The target is the plasmid stabilization protein from the Rhizobium/Agrobacterium group.

Target sequence: MKLRFTPDAVRDLEELRDWLMPRSPSGHRHVVSAIRAALLRIQDQPQSGRPTARPDIREAIEPRYGFILPYTVRGNVLWVLRVYNARRHPLIWTDDSFG

Starting nanobody, numbered sequentially along the chain: QVQLQESGGGLVQAGGSLRLSCAASGRTSRIGETGWYRQAPGKEREFVATISRGGSTNYADSVKGRFTISRDNAKNTVYLQMNSLKPEDTAVYYCAAMTGFLALLGLDSEELYTYWGQGTQVTVSS

Predicted complex (target, then binder):
Amino acid sequence: MKLRFTPDAVRDLEELRDWLMPRSPSGHRHVVSAIRAALLRIQDQPQSGRPTARPDIREAIEPRYGFILPYTVRGNVLWVLRVYNARRHPLIWTDDSFG
Amino acid sequence: QVQLQESGGGLVQAGGSLRLSCAASGRTSRIGETGWYRQAPGKEREFVATISRGGSTNYADSVKGRFTISRDNAKNTVYLQMNSLKPEDTAVYYCAAMTGFLALLGLDSEELYTYWGQGTQVTVSS
Repeated sequence: MKLRFTPDAVRDLEELRDWLMPRSPSGHRHVVSAIRAALLRIQDQPQSGRPTARPDIREAIEPRYGFILPYTVRGNVLWVLRVYNARRHPLIWTDDSFG
Repeated sequence: QVQLQESGGGLVQAGGSLRLSCAASGRTSRIGETGWYRQAPGKEREFVATISRGGSTNYADSVKGRFTISRDNAKNTVYLQMNSLKPEDTAVYYCAAMTGFLALLGLDSEELYTYWGQGTQVTVSS
């Protein structure tokens, strides 16, 4: 199944990198790895995400850092709609979550 | 907010050479990987070559040994040197760029390229 990212999702990832990379390069590496693992799981098992109020949208939960990746499947394409942290506060990123 | 502009296309005889340029402007620090794709009439767009921010390159088998991708960091420009051109190389050549986060995911997919140029025509006559 092909992965695609909406402009909003790309922006989410760019903002995450812009914020995290200068503050913790090692934390950035770990976050990239965690998001990659979540993406590979939904690519392999598109129905594995939790349901949402919208029947065509599911959410992958990245368990280590709390990322939520809402996505939709259209044909053979999995669209990642957003990538955001469930905690909604950037300063949580600088705590013990990254070591 | 990255803009890409190709140049250097044109008409050339088989066996000849061309150098394509892809100039980047805007938030160029966000670019993690830049590449070239091409599309011949009636065909799907296909991968040609890529270069990462770290300098790693990759080539399609059909161009390996004939094409060289390189980068001039001072000019924010990526080049594609095309030697030993064949009529089969005739296509519109597109420059494309992927952000640093997406490039680090290590997913080999054309769909991850967010920014695209308008294309430059290369025509190789026999």

All structures and binding outcomes here are computer predictions, not measurements.

Problem: What does S109V, in the binder's CDR3 loop, do to the starting design?

Solution: The mutant ranks worse, so the start remains the incumbent. Ser109 has no stable contact with the target, and the mutant cannot be placed reliably, leaving the decline unexplained.

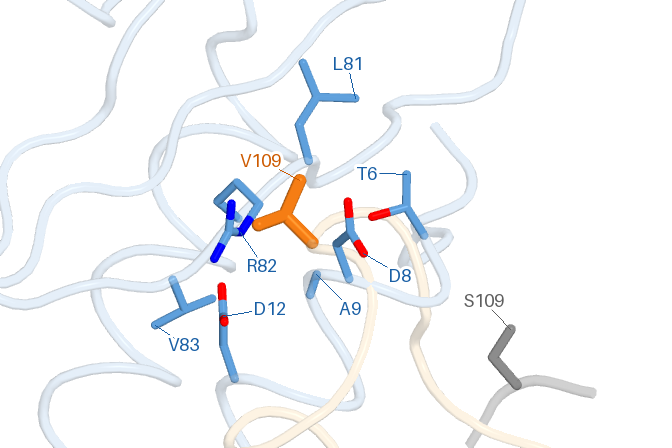
S109V overlaid on the incumbent's pose near target Asp8, Asp12 and Arg82, with the old side chain gray, the new one orange and target residues blue. The close-ups each come from a single predicted structure, whose polar contacts are dashed; some don't hold up in repeat predictions, and the text doesn't count them.

Problem: How does adding a long side chain to CDR3 with G100K work out?

Solution: Predicted affinity rises sharply, and this mutant becomes the incumbent. Gly100 only grazes target Arg17, whereas Lys100 lies against it and makes a backbone hydrogen bond to target Glu14. These gains appear to outweigh bringing two positive charges together.

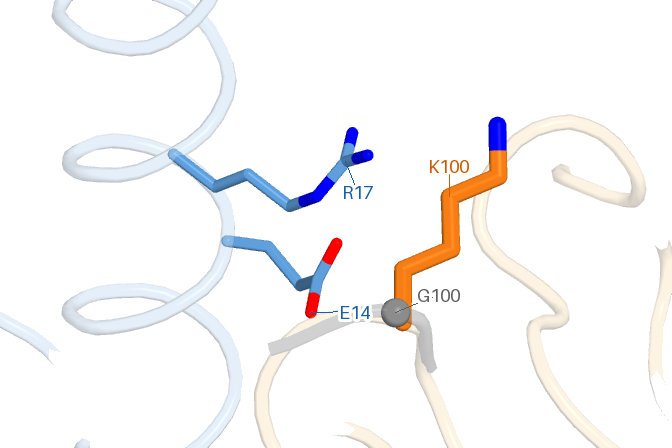
G100K with target Glu14 and Arg17.

Problem: What follows from F101K+T114L, both in CDR3?

Solution: The modelled interaction gets much weaker, with no dependable pose. Phe101 nestles among the target's helical Leu13, Leu16, Val32 and Ile35, while Thr114 just brushes target Val10. A charge in that hydrophobic patch is the likelier cause, though the substitutions are not separated.

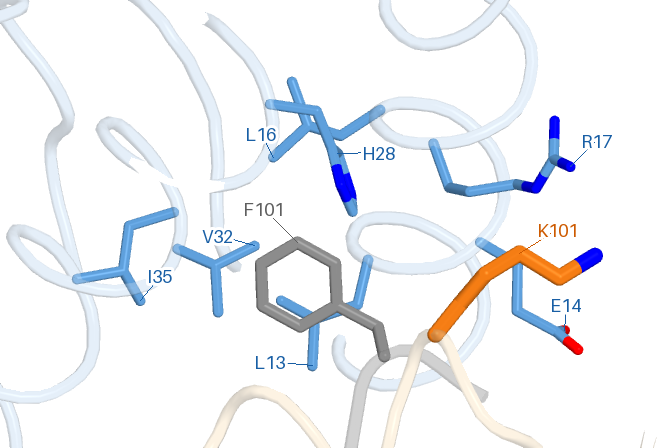
F101K with target Leu13, Leu16, Val32 and Ile35.

Problem: How does the neighbouring CDR3 pair L105Q+G106A fare?

Solution: It ranks far worse, and its placement is uncertain. In the incumbent, both positions make backbone hydrogen bonds to target Arg36, and Leu105 rests on target Arg36 and Leu39. Glutamine may be too polar here, or alanine may restrict the loop's shape.

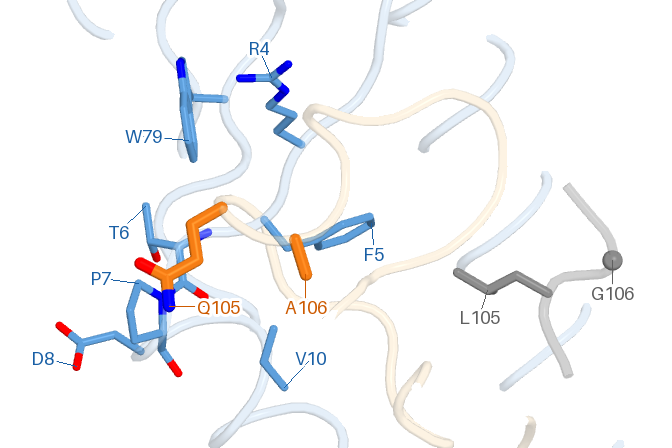
L105Q+G106A overlaid on the incumbent's pose, with target Arg4, Phe5 and Val10.

Problem: Does T99I, early in CDR3, help or hurt?

Solution: It is predicted to be very harmful, and no reliable complex emerges. Thr99 touches target Val10 and Glu14 and hydrogen-bonds to the latter. Isoleucine retains the branching but lacks the hydroxyl, suggesting that this polar group matters.

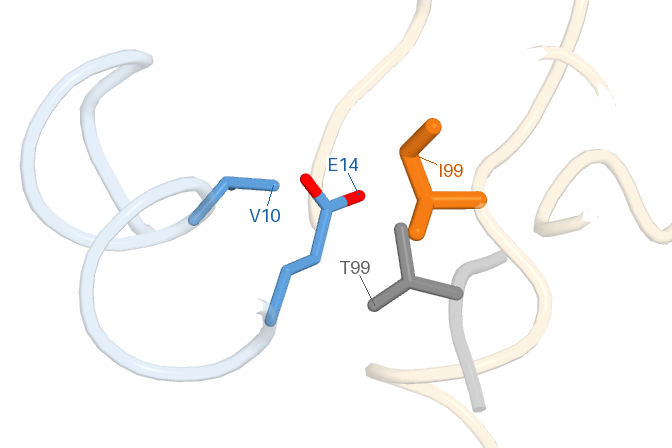
T99I with target Val10 and Glu14.

Problem: What happens when L107V shortens a CDR3 side chain?

Solution: Predicted affinity falls steeply. Leu107 leans on target Leu40, and valine may be too short to reach it, although the mutant gives no trustworthy pose to check.

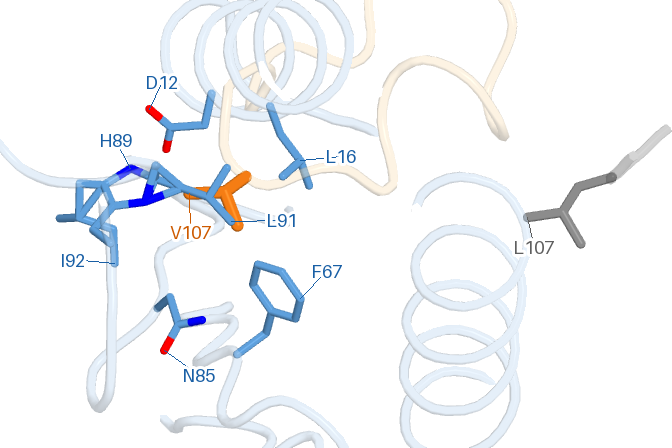
L107V overlaid on the incumbent's pose, with target Phe67, His89 and Leu91.

Problem: Where does F101T+L105G rank?

Solution: Far worse than the incumbent, with no settled binding position. The substitutions remove the ring that meets target Leu13, Leu16, Val32 and Ile35 and the side chain that meets target Arg36 and Leu39, probably sacrificing much hydrophobic burial.

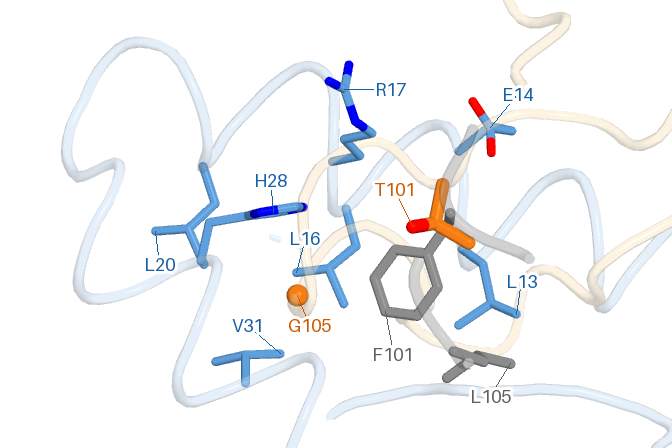
F101T+L105G overlaid on the incumbent's pose, with target Leu13, Leu16 and Arg17.

Problem: What is the effect of L104S+T114V in CDR3?

Solution: The modelled interaction gets stronger, and both substitutions join Lys100 in the incumbent. Ser104 touches target Val32 as leucine does, while Val114 sits against target Val10, which threonine only skims. Binder Lys100 loses its backbone bond to target Glu14 but also its close charge approach to Arg17. Better nonpolar contact at 114 is a plausible reason, but neither substitution is tested alone.

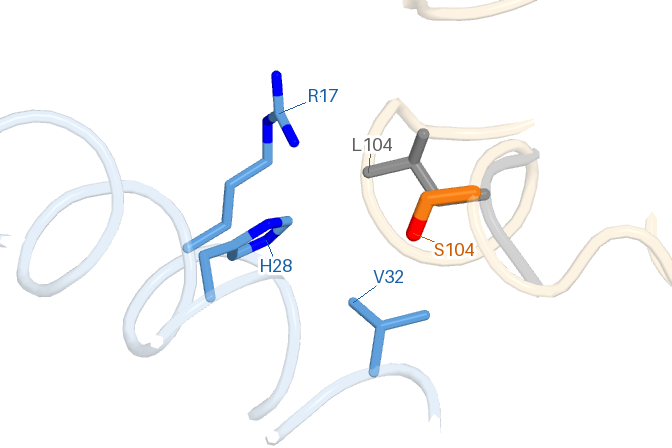
L104S with target Arg17, His28 and Val32.

Problem: How does the incumbent respond to L105W+L107V?

Solution: Predicted affinity decreases greatly, and the pose becomes uncertain. Both leucines contact target Arg36, and Leu105 also reaches target Leu39. Tryptophan may be too bulky, but L107V ranks far worse alone and could account for the loss.

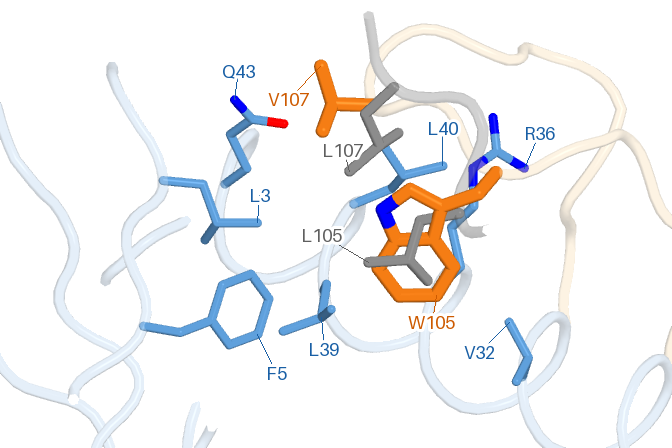
L105W+L107V with target Arg36, Leu39 and Leu40.

Problem: What about L105N by itself?

Solution: This mutant ranks far worse and has no convincing pose. Asparagine is near leucine in size but polar, so it probably makes a poor partner for target Leu39 and the hydrocarbon stem of target Arg36.

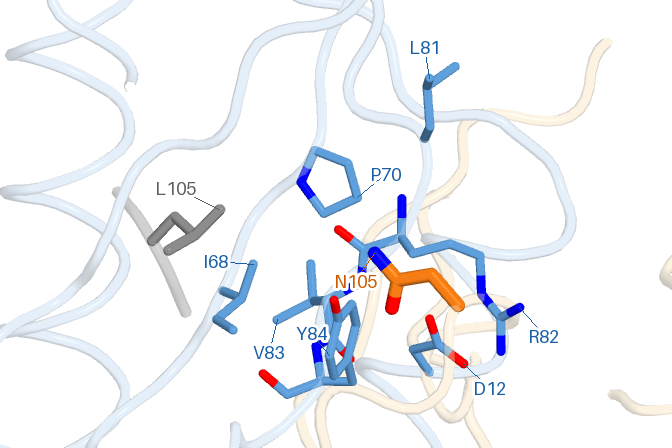
L105N overlaid on the incumbent's pose, with target Ile68, Leu81 and Tyr84.

Problem: What do the two amides of K100Q+F101N bring?

Solution: A large fall in predicted affinity. Gln100 gives up lysine's contact with target Arg17, while Asn101 touches only that arginine, abandoning the hydrophobic patch. The binder shifts: its Leu107 replaces Leu102 on target Phe5, and its Arg30 and Ser104 lose packing contacts. Losing the ring probably contributes heavily.

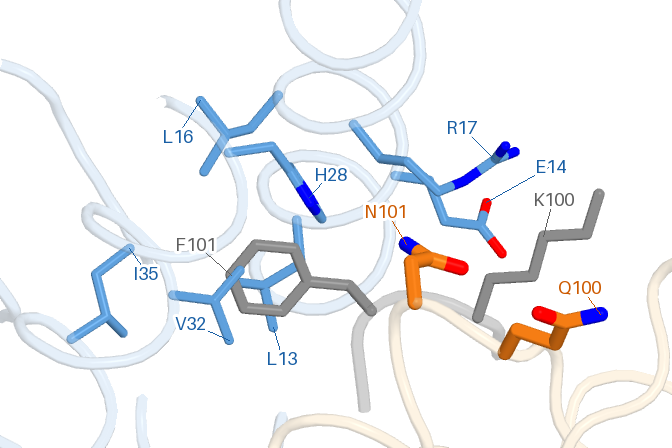
K100Q+F101N with target Leu13, Glu14, Arg17 and Val32.

Problem: How does the charged CDR3 pair L102R+L105E compare?

Solution: It is predicted to be very harmful, leaving no well-defined complex. In the incumbent, Leu102 lies on target Phe5, in a strand, and Leu105 on target Arg36 and Leu39. Glutamate could in principle pair with the arginine, but lost nonpolar packing appears to dominate.

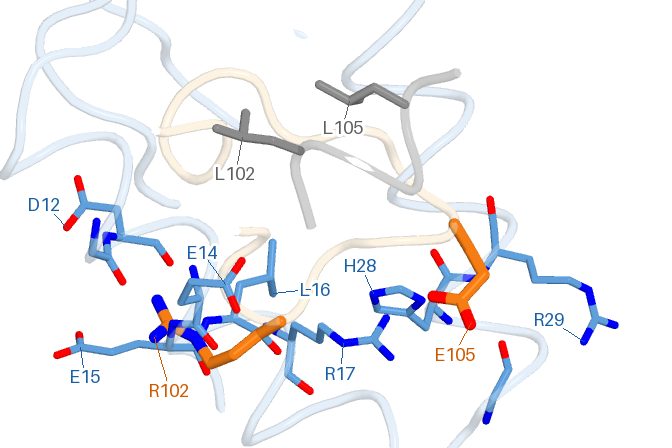
L102R+L105E overlaid on the incumbent's pose, with target Glu14, Arg17 and His28.

Problem: Does L102V change the ranking?

Solution: Yes, the mutant ranks worse. Val102 still touches target Phe5, now joined by binder Leu105, but Val114 leaves target Val10 and Lys100's charge moves close to target Arg17. The shorter side chain may make the loop settle less favorably.

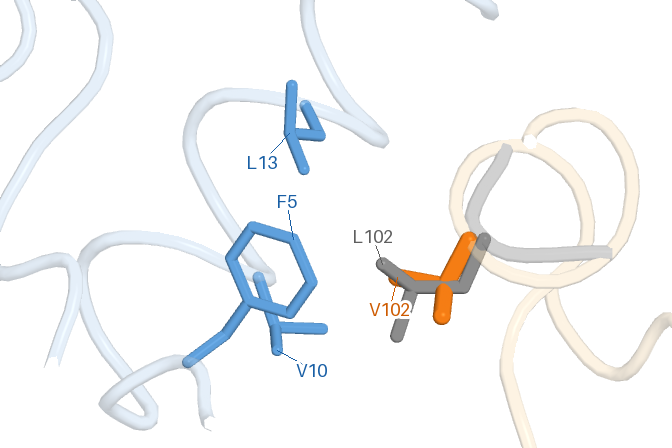
L102V with target Phe5, Val10 and Leu13.

Problem: What results from R30G+L105V, spanning CDR1 and CDR3?

Solution: The modelled interaction gets far weaker. Gly30 loses arginine's salt bridge to target Asp18 and its contact with Glu14. Val105 keeps the backbone bond to target Arg36 but rests on target Leu13 instead of Arg36 and Leu39. The binder shifts, and new contacts through its Leu102, Gly106 and Ser109 apparently cannot offset Thr99 and Lys100 parting from target Glu14 and Arg17.

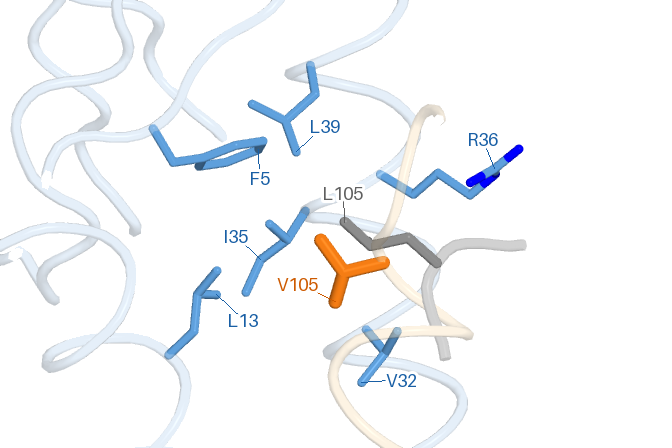
L105V with target Leu13, Arg36 and Leu39.

Problem: What happens when F101M trades the ring for a flexible hydrophobic chain?

Solution: Predicted affinity decreases. Met101 retains contact with target Leu13, Arg17 and Val32 and the backbone bond to Glu14, but misses Leu16 and Ile35. Binder Ser104 also leaves target Val32. Methionine seems to fill the patch less completely.

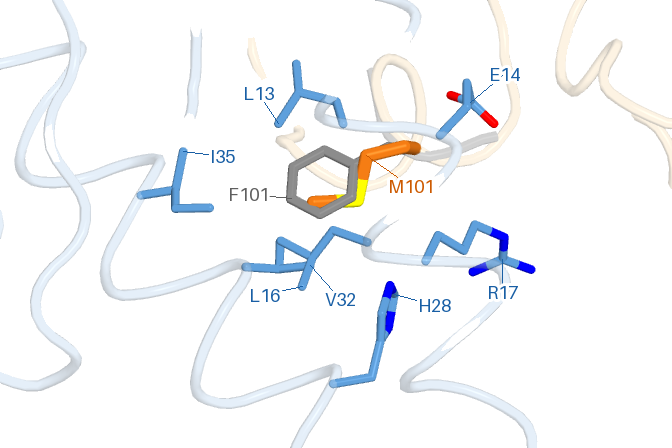
F101M with target Leu13, Leu16, Val32 and Ile35.

Problem: How does R30S+E111D, shortening side chains in CDR1 and CDR3, perform?

Solution: Predicted affinity increases, making this the incumbent. Ser30 stays against target Glu14 without arginine's salt bridge to Asp18. Asp111 still touches target Lys2, but exchanges glutamate's salt bridge there and its contact with target Arg4 for packing against target Leu3 and a hydrogen bond to that residue's backbone. Binder Val114 also gains target Phe5. A closer fit along the strand may outweigh the lost salt bridges, though neither substitution can be credited alone.

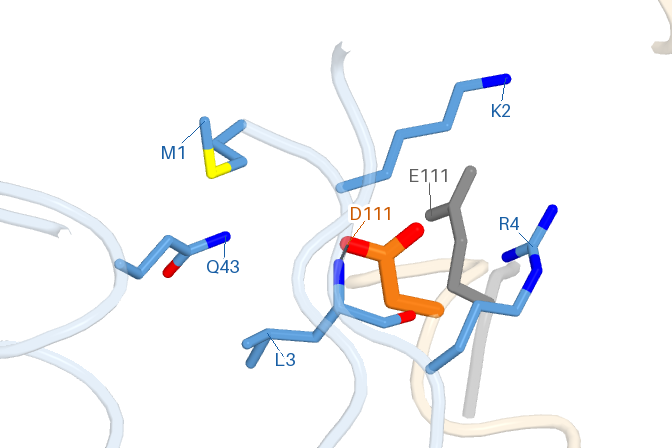
E111D with target Lys2, Leu3 and Arg4.

Problem: How does F101M behave in this new background?

Solution: Here it ranks far worse. Methionine again misses target Leu16 and Ile35, and Ser104 again leaves target Val32. Ser30 also loses target Glu14, and Asp111 its bond to target Leu3. Those extra losses may explain the larger penalty, despite Leu105 and Asp111 gaining target Leu39 and Arg4, respectively.

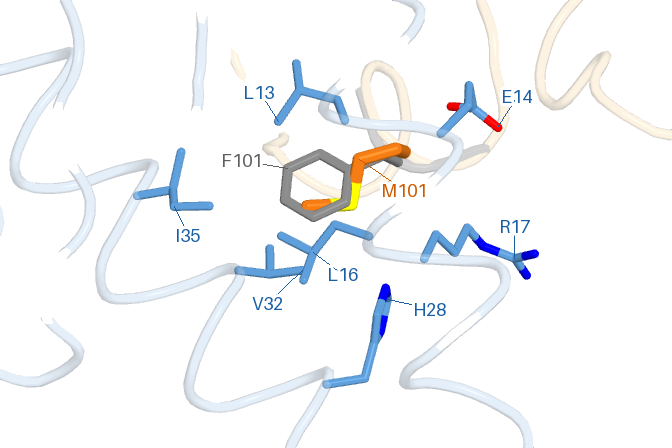
F101M with target Leu13, Glu14, Leu16 and Ile35.

Problem: What does F101V+L107Y do by removing one aromatic ring and adding another?

Solution: Predicted affinity falls heavily, and the mutant cannot be positioned with confidence. Valine is probably too small for the patch that Phe101 fills, and tyrosine may fit poorly where Leu107 meets target Arg36 and Leu40.

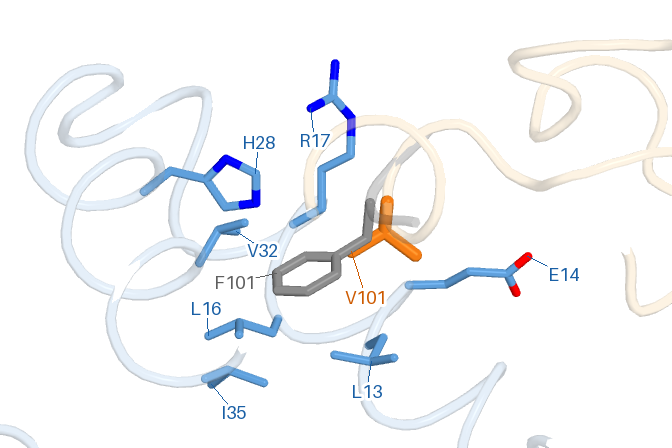
F101V with target Leu13, Leu16, Val32 and Ile35.

The best design overall carries R30S+G100K+L104S+E111D+T114V. It ranks far better than the start and has a confidently predicted interface.

Its sequence: QVQLQESGGGLVQAGGSLRLSCAASGRTSSIGETGWYRQAPGKEREFVATISRGGSTNYADSVKGRFTISRDNAKNTVYLQMNSLKPEDTAVYYCAAMTKFLASLGLDSEDLYVYWGQGTQVTVSS

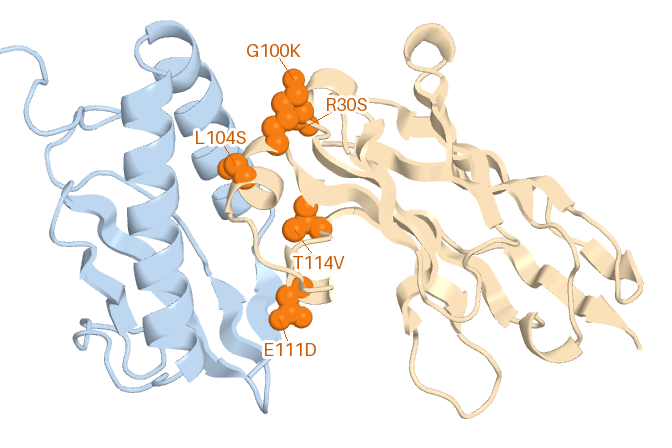
The final complex, with the target pale blue, the binder pale orange and side chains that differ from the start as orange spheres.

Against this target, the predictions favor a CDR3 with a hydrophobic centre. Phenylalanine at 101 spans target Leu13, Leu16, Arg17, Val32 and Ile35. Leucines at 105 and 107 lie along the target helix bearing Arg36 and Leu40, while Leu102, Leu112 and Val114 gather on target Phe5.

Around that centre, they favor threonine at 99 to hydrogen-bond with target Glu14, and lysine over glycine at 100 to lie against target Arg17. Ser30, Ser104, Val114 and Asp111, which bonds to the backbone of target Leu3, are supported only as members of pairs. The starting salt bridges appear dispensable.

The predictions argue against polar or charged residues in the hydrophobic centre, against shortening Leu102 or Leu107, and against isoleucine at 99 or valine at 109. Every mutant that replaces Phe101 ranks worse, even with hydrophobic methionine in its place.